# Shaping a minibinder against a bacterial N-acetyltransferase

The starting design is a 93-residue minibinder with three helices and a C-terminal tail, set against an N-acetyltransferase from Enterobacterales. None of these binders has been made or assayed, so every structure and binding effect is a prediction.

Target sequence: MESQMPEPTIRQSGEVAIEQTNELFRQANQPLVACLLSELDLEWCIAAVRNMPKERQLPWNQTGLMLRSANAFNFCFKLLDARHRPAGACICEYCPDDDVLNIEMLQNFQIQPSILDGNMLKFSLYVVVLFLLQTDGSGVRLMFPINQAVAAYYVEEHGFQDITDDASRDILYRSAAELVDWFRRDIALVDGG

Starting binder sequence: MTDEEAEELVEEVKDYVDEFFEENPNPTQEEIESLLKILFPYLDEIEDSNEKFRKKMFDIVFDVHSYYNLLEYLNSVSDDDDDDFDFDFKRFQ

The predicted pose of the binder on its target:
């Protein structure tokens, strides 16, 4: 039930990170809005993924049942485009035992005209960096990329490191320090441009 | 489901949504949420149909869901941004 805890919960930290991200988007004139993912949004995600190519279909139906029936995936958000269309969604679980945020699903719904093609990870990482700063998190793991091309994109374009024991690229990692450094440089370019 | 059945279902849902907005030109967030709860099951019902009809049904529900998201955004931004935001942009420069 709702609690009056003296320390912020993961959800409360997520709410702050979302607010900060939206202020950043507004200050940088980025036509995006981040919001926490509601149960209504989950129903839409389950339905929307079926309109995507099969190779891009993440298992929203299975994840949605887990979200509703268990207290898993404690930080989830959506990205809305300039017309407030639900263009993408991200399912995360922050692991307090090692202070790492697992990104379990990262979905661009390819709503046309697309603002998120080529940018879904970047804008999601804005949310994630601010969350890691709020929680003193140590880093991010991208869990089980859907295919080899997506995994290569994360490694080559975003500097994620394969930490899987068998080099399968099933688990890709980047530290909070590296992400914060990237974040400062990336927003300086937007601000300066 | 047959193409004829799918086409009829899409038209019924479209007519229902059009009538809703004609009768409620400025619906509340709660009213849109109630509408979406009625609409989402149709996305499952149309799933086995031809892609043309699935896309049409998706577009109808997507427009309503986008309107819900607009209302949610407007409610979250208009009153809270001065009081709740403590972002120090200089810290990251």
């Amino acid at each position: 039930m709702e609690s009056q805890m003296p320390e912020p919960t993961i959800r409360q930290s997520g709410e702050v990170a979302i607010e900060q991200t939206n202020e950043l988007f507004r200050q940088a004139n980025q036509p995006l809005v981040a919001c926490l993912l509601s149960e209504l949004d989950l129903e839409w995600c389950i339905a929307a993924v079926r309109n995507m190519p099969k190779e891009r279909q993440l298992p929203w139906n299975q994840t949605g049942l887990m979200l509703r029936s268990a207290n898993a995936f404690n930080f989830c958000f959506k990205l809305l485009d300039a017309r407030h269309r639900p263009a993408g969604a991200c399912i995360c679980e922050y692991c307090p035992d090692d202070d790492v945020l697992n990104i379990e699903m990262l979905q661009n719904f390819q709503i046309q005209p697309s603002i998120l093609d080529g940018n879904m990870l970047k804008f999601s990482l804005y949310v994630v960096v601010l969350f890691l700063l709020q929680t003193d998190g140590s880093g991010v793991r991208l869990m089980f990329p859907i295919n080899q091309a997506v995994a290569a994109y994360y490694v080559e374009e975003h500097g994620f490191q394969d930490i899987t024991d068998d080099a399968s690229r099933d688990i890709l990692y980047r530290s909070a320090a590296e992400l914060v450094d990237w974040f400062r440089r990336d927003i300086a370019l937007v601000d300066g441009g | 489901m047959t193409d004829e059945e799918a086409e009829e279902l899409v038209e019924e849902v479209k007519d229902y949504v059009d009538e809703f907005f004609e009768e409620n030109p400025n619906p509340t967030q709660e009213e849109i949420e109630s509408l979406l709860k009625i609409l989402f099951p149709y996305l499952d019902e149309i799933e086995d149909s031809n892609e043309k009809f699935r896309k049409k049904m998706f577009d109808i529900v997507f427009d309503v869901h986008s309107y819900y998201n607009l209302l949610e955004y407007l409610n979250s931004v208009s009153d809270d941004d001065d009081d709740d935001f403590d972002f120090d942009f200089k810290r990251f420069q």

The binder's helices 2 and 3 lie across the target helix bearing L40, D41, W44 and R50. Helix 3 continues over the target's strand residues V33, K78 and L80 and the loop holding H84, R85 and P86, while phenylalanines in the tail rest on more distant target residues. Each design substitutes binder residues in the parent sequence, meaning the best one so far.

## Design 1: E72->W, F87->D, F89->R

Problem: What happens with E72->W in helix 3, together with F87->D and F89->R in the tail?

Solution: Predicted binding is essentially unchanged, and the parent sequence stays. E72 forms a salt bridge with the target's K78 but sits near its acidic D41; W72 packs against target C35 instead. The newly charged tail residues give up the phenylalanines' contacts with target Q20, L130, L24 and I187, and the binder shifts. Either these contacts matter little or gains and losses cancel.

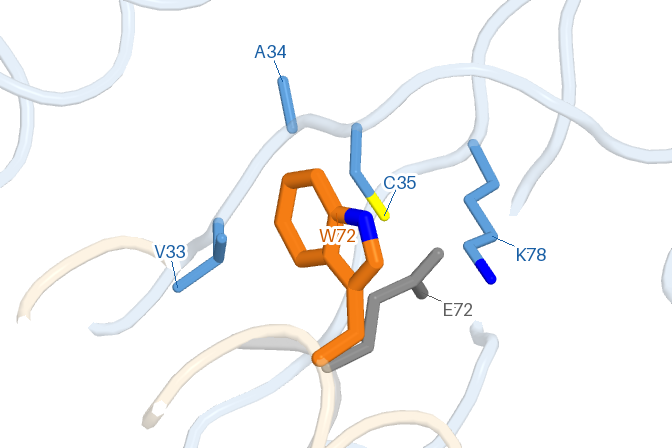
E72->W near target V33, A34, C35 and K78, with the old side chain gray, the new one orange and target residues blue. These views use one predicted model apiece and draw its polar contacts as dashes; the description keeps to bonds found in a majority of the models.

## Design 2: L70->Y

Problem: How does L70->Y, in helix 3, affect the design?

Solution: Predicted binding is stronger, and Y70 enters the parent sequence. Both side chains touch the target's H84, but a flat aromatic ring probably fits against histidine better than leucine does. The binder's N69 also reaches H84 now. The gain comes despite the loss of the salt bridge between binder E47 and target R50.

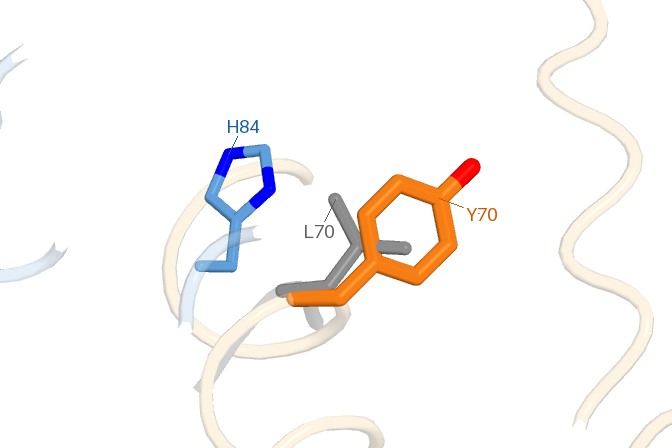
L70->Y beside the target's H84.

## Design 3: F87->Y

Problem: What does the tail substitution F87->Y do?

Solution: The modelled interaction stays about the same, so F87 is retained. In this parent sequence, neither ring holds a lasting contact with the target, which suggests a loosely placed tail. Binder F62 loses touch with target P86, and binder S66 with target R85, at no evident cost.

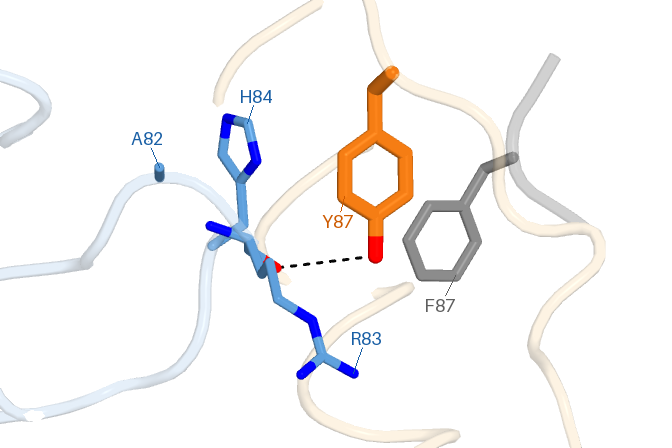
F87->Y with target A82, R83 and H84, the old binder overlaid on the new pose.

## Design 4: D44->N, N69->R, E72->R

Problem: How does the binder fare with D44->N in helix 2 plus N69->R and E72->R in helix 3?

Solution: It is far less likely to bind, by the model, and the substitutions are dropped. In the parent sequence, binder D44 pairs with target R50, while N69 hydrogen-bonds to target K78 and E72 forms a salt bridge with it. The new design cannot be placed reliably, so its contacts are unknown. Arginines facing a lysine plausibly repel it, but no single substitution can be blamed.

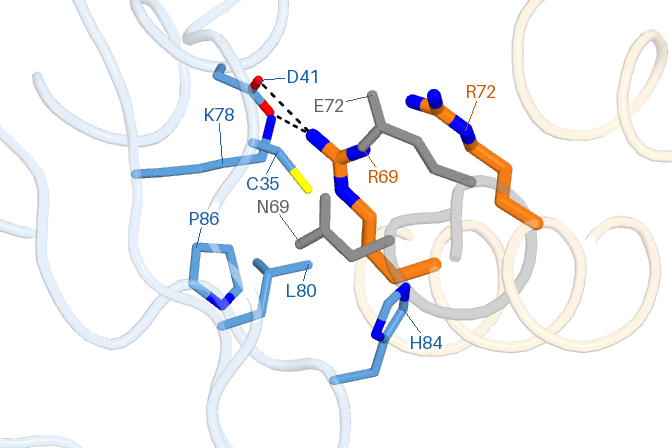
N69->R and E72->R with target C35, D41, K78, L80, H84 and P86.

## Design 5: D88->H

Problem: What follows from D88->H, which removes a negative charge from the tail?

Solution: Predicted binding barely moves, and the parent sequence stands. Neither aspartate nor histidine engages the target consistently here.

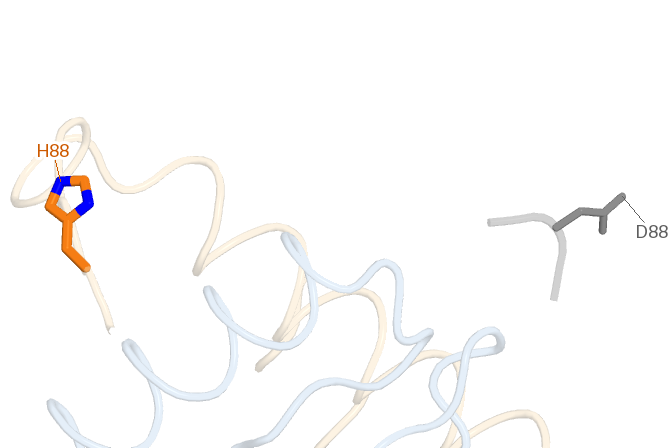
D88->H, with the old binder overlaid on the new pose and no target residue near enough to draw.

## Design 6: Q93->N

Problem: What is the effect of Q93->N at the binder's C-terminus?

Solution: The model finds no real difference in binding, so Q93 stays. The substitution shortens an amide side chain that has no settled target partner in either form.

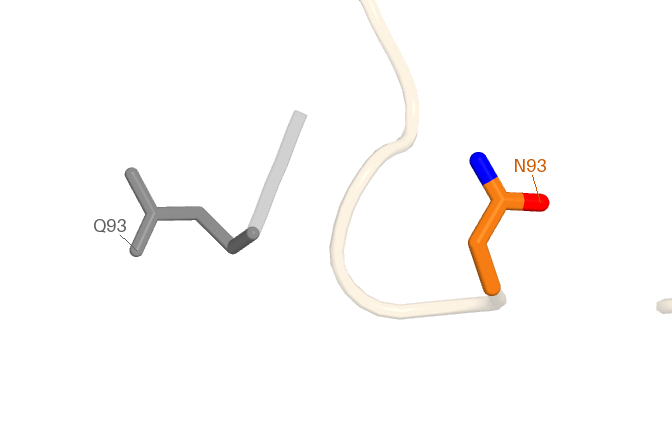
Q93->N, with the old binder overlaid on the new pose and no target residue within drawing range.

## Design 7: Y70->I

Problem: How does helix 3 respond to Y70->I?

Solution: Predicted binding is weaker, and tyrosine is kept. Isoleucine still touches the target's H84, and binder E47 regains its salt bridge with target R50, yet that is not enough. With both leucine and isoleucine behind tyrosine, the likely lesson is that H84 prefers a broad ring to a branched aliphatic group.

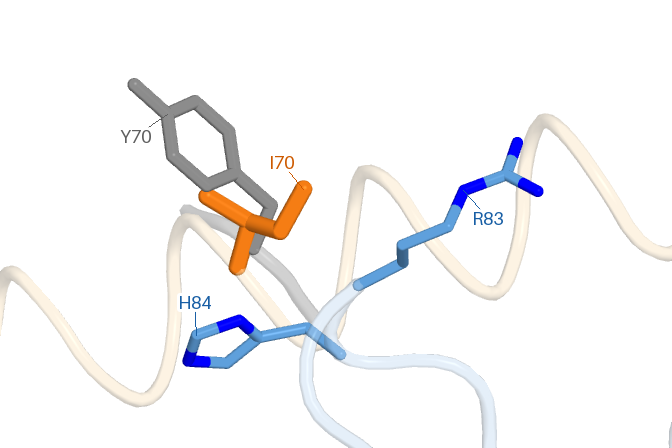
Y70->I beside target R83 and H84.

## Design 8: F62->N

Problem: What comes of F62->N, an aromatic-to-amide substitution in helix 3?

Solution: Predicted binding holds roughly level, and the parent sequence is unaltered. F62 lies against target W44, R85, P86 and I111, whereas the smaller asparagine reaches only W44. Other binder residues may compensate: F58 picks up I111, S66 meets H84, and E47 pairs with R50. For all its contacts, the phenylalanine appears dispensable.

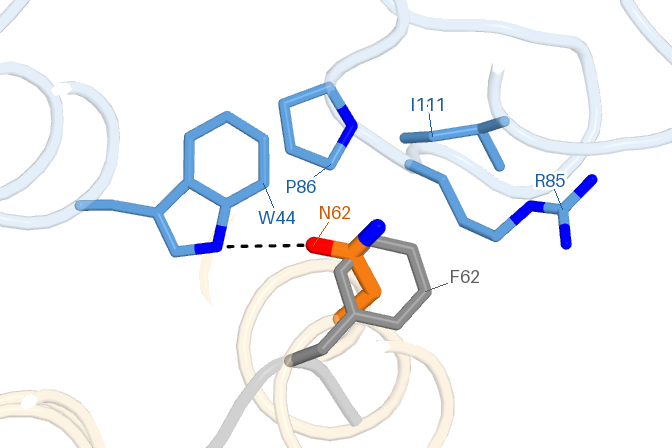
F62->N among target W44, R85, P86 and I111.

## Design 9: F58->H, S66->T, Y70->L

Problem: What do F58->H, S66->T and Y70->L, all in helix 3, do together?

Solution: The modelled interaction gets weaker, so none is adopted. F58 covers target W44, A48 and N51, but the more polar histidine keeps only A48. T66 touches target R85 as serine does, and L70 still meets H84. Undoing the gain of design 2 could explain the decline by itself, so the cost of H58 remains uncertain.

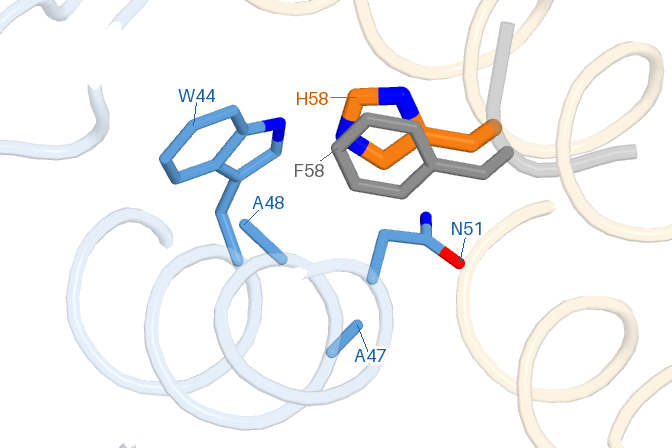
F58->H with target W44, A47, A48 and N51.

## Design 10: F87->W

Problem: Where does F87->W, a larger ring in the tail, leave the design?

Solution: Predicted binding is much as before, and F87 remains. Like phenylalanine, tryptophan finds no stable resting place on the target, so its extra surface seems to go unused.

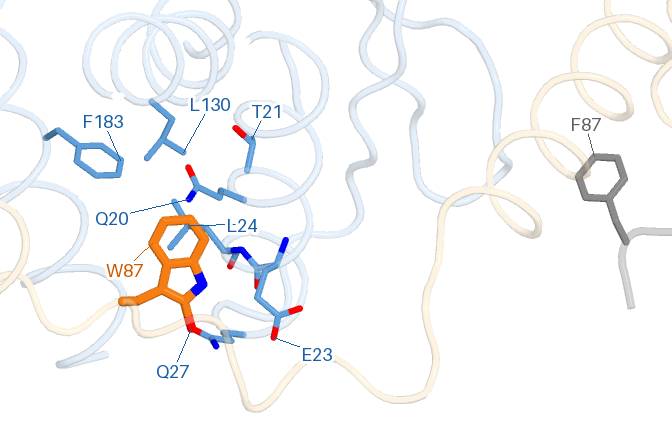
F87->W with target Q20, T21, E23, L24, Q27, L130 and F183, the old binder overlaid on the new pose.

## Design 11: F62->D

Problem: What happens when F62->D puts an acid in helix 3?

Solution: Predicted binding is greatly improved, and D62 joins the parent sequence. The phenylalanine's packing against target W44, R85, P86 and I111 gives way to a hydrogen bond with W44, whose ring NH can donate to a carboxylate. Binder Y68 gains a hydrogen bond to target S38, while S66 leaves R85.

The similarly sized asparagine brings no such gain, so smaller size alone is an unlikely explanation. Aspartate is a stronger hydrogen-bond acceptor, and its charge may suit the nearby R85, although no salt bridge appears.

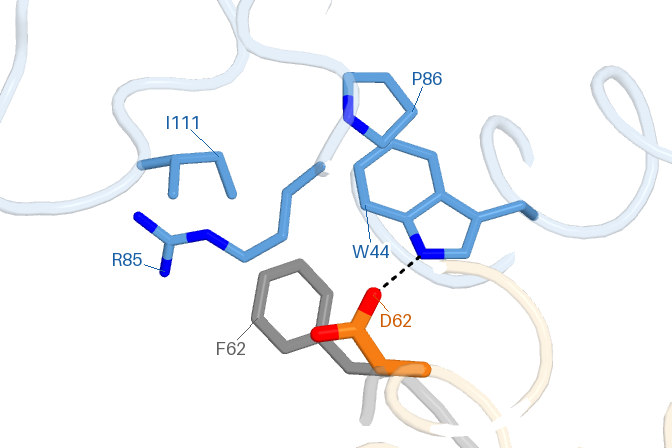
F62->D among target W44, R85, P86 and I111.

## Design 12: F87->Y

Problem: How does the tail's F87->Y behave now that the parent sequence carries D62?

Solution: Predicted binding is about unchanged, and the substitution is left out. F87 has no persistent partner, and tyrosine only grazes the target's H84, apparently too lightly to matter.

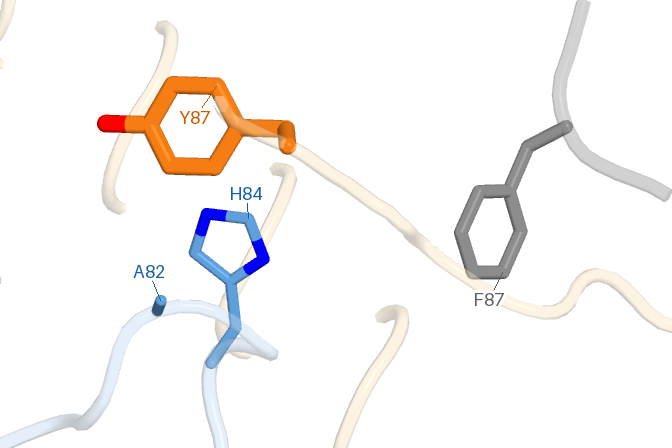
F87->Y near target A82 and H84, the old binder overlaid on the new pose.

## Design 13: E22->K

Problem: What does the charge reversal E22->K do in helix 1?

Solution: The design is about as likely to bind, by the model, and E22 stays. This position sits away from the interface, and neither charge finds a target partner.

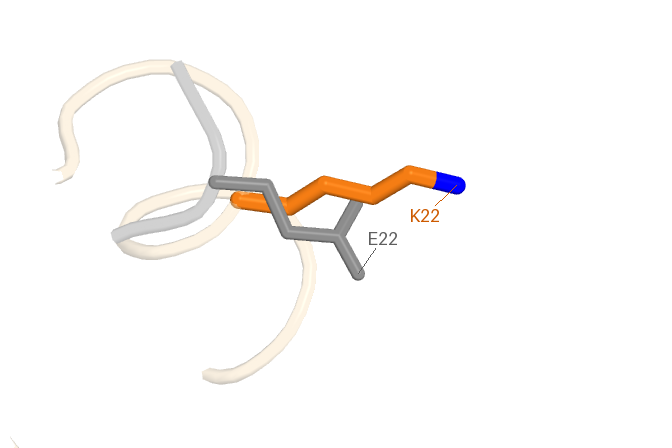
E22->K, with no target residue close enough to draw.

## Design 14: L43->F, K55->R, F58->M

Problem: What results from L43->F in helix 2 with K55->R and F58->M in helix 3?

Solution: Predicted binding is reduced, and the parent sequence is kept. Binder L43 only brushes target A47 and R50, while F43 settles onto A47. R55 loses the lysine's faint contact with target N51. M58 covers target W44, A47 and A48 just as F58 does, and the tail's F92 gains contacts with target L130 and F183. These contacts do not explain the decline. Flexible methionine may suit W44 less well than a ring, but that substitution is not tested alone.

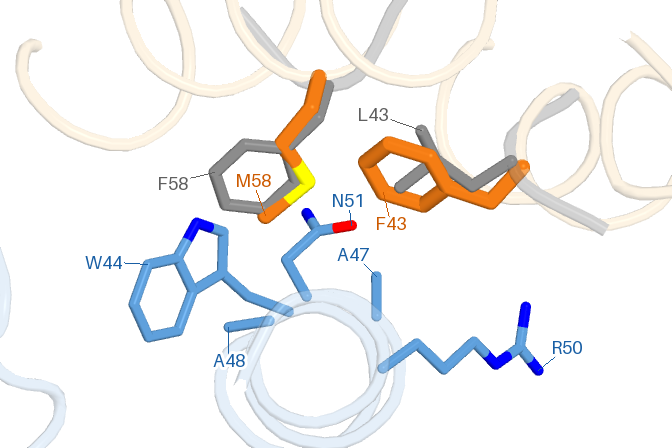
F58->M and L43->F with target W44, A47, A48, R50 and N51.

## Design 15: D62->A, Y68->R, E72->D

Problem: How do D62->A, Y68->R and E72->D along helix 3 change matters?

Solution: The design is less likely to bind, by the model, and is set aside. A62 touches target W44 and R85, but its methyl group cannot make the aspartate's hydrogen bond. R68 preserves the tyrosine's contacts with target S38 and L40 and adds a salt bridge to D41, though it also approaches the positive K78. The shorter D72 loses the bridge to K78.

The binder shifts, gaining contacts at target A47, N51 and I111 but pulling Y70 off H84 and L36 off L40. Losing D62 is a plausible cause, though the other substitutions may contribute.

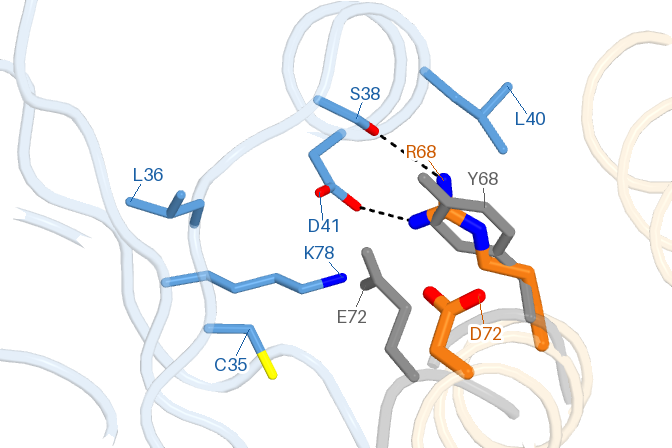
Y68->R and E72->D with target C35, L36, S38, L40, D41 and K78.

## Design 16: D88->H

Problem: What does the tail's D88->H do in the present parent sequence?

Solution: The modelled interaction is neither clearly stronger nor weaker, so D88 remains. Once again, neither side chain keeps hold of the target.

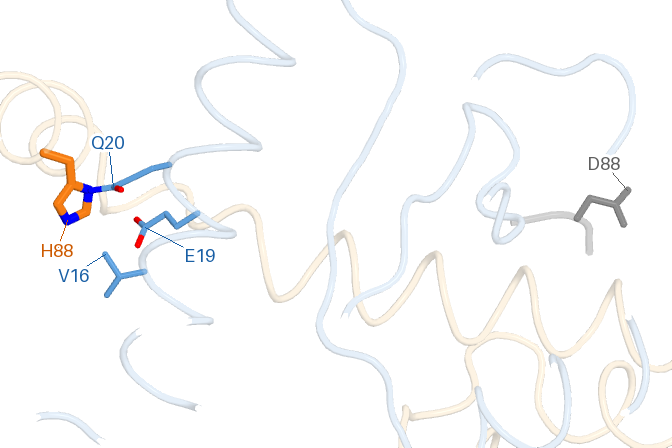
D88->H with target V16, E19 and Q20, the old binder overlaid on the new pose.

## Design 17: P41->R, E72->Q, Y73->V

Problem: What is the outcome of P41->R in helix 2 combined with E72->Q and Y73->V in helix 3?

Solution: Predicted binding is improved, and all three enter the parent sequence. Q72 hydrogen-bonds to target K78 in place of the glutamate's salt bridge, and no longer puts a negative charge beside target D41. V73 touches target V33 and H84 as tyrosine does, with less bulk. Position 41 has no steady target contact either way, though replacing proline may relax the helix.

Binder R54 now hydrogen-bonds to target N51 and lies against R50 despite their like charges, while binder D44 loses its bridge to R50. Relief of repulsion at position 72 is a reasonable explanation, but the credit cannot be divided among the substitutions.

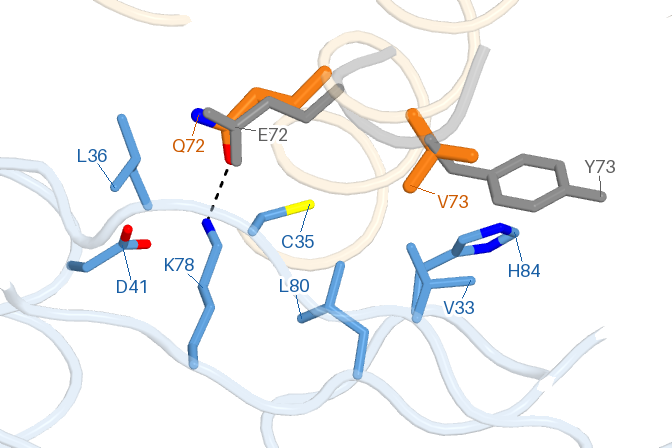
Y73->V and E72->Q with target V33, C35, L36, D41, K78, L80 and H84.

## What the target wants from a binder

The best design is design 17, carrying P41->R, F62->D, L70->Y, E72->Q and Y73->V. Its predicted binding is far stronger than the starting design's, and its interface is modelled with confidence.

Final binder sequence: MTDEEAEELVEEVKDYVDEFFEENPNPTQEEIESLLKILFRYLDEIEDSNEKFRKKMFDIVDDVHSYYNYLQVLNSVSDDDDDDFDFDFKRFQ

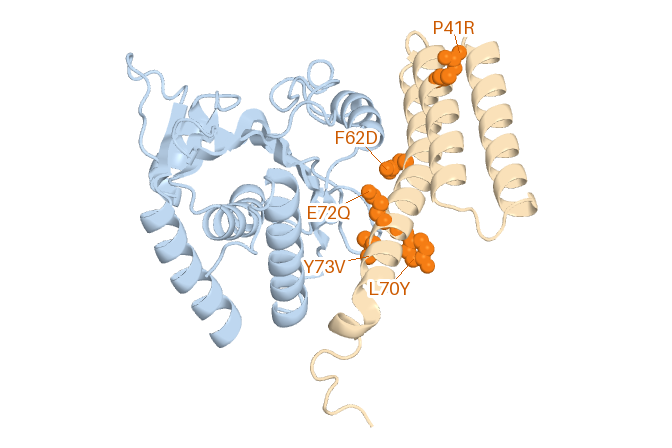
The final complex, with the target pale blue, the binder pale orange and side chains that differ from the start as orange spheres.

The predictions favor an interface carried by helix 3. The clearest preferences, each isolated by single substitutions, are aspartate at binder position 62, hydrogen-bonding to target W44, and tyrosine at 70, lying against target H84.

Around them, the best design offers hydrophobic side chains, L36, F40 and F58, to the target's L40, W44, A47 and A48, and V73 to its V33 and H84. It places hydrogen-bonding groups opposite the polar patch: binder H65 to target D41, Y68 to S38, and the neutral amides N69 and Q72 to K78. None of these positions is varied alone, so their requirements are less certain.

The predictions argue against leucine or isoleucine at 70 and, more tentatively, against arginines facing K78 or replacing F58. They give little reason to tune the tail or position 22, and an added salt bridge does not reliably bring stronger modelled binding.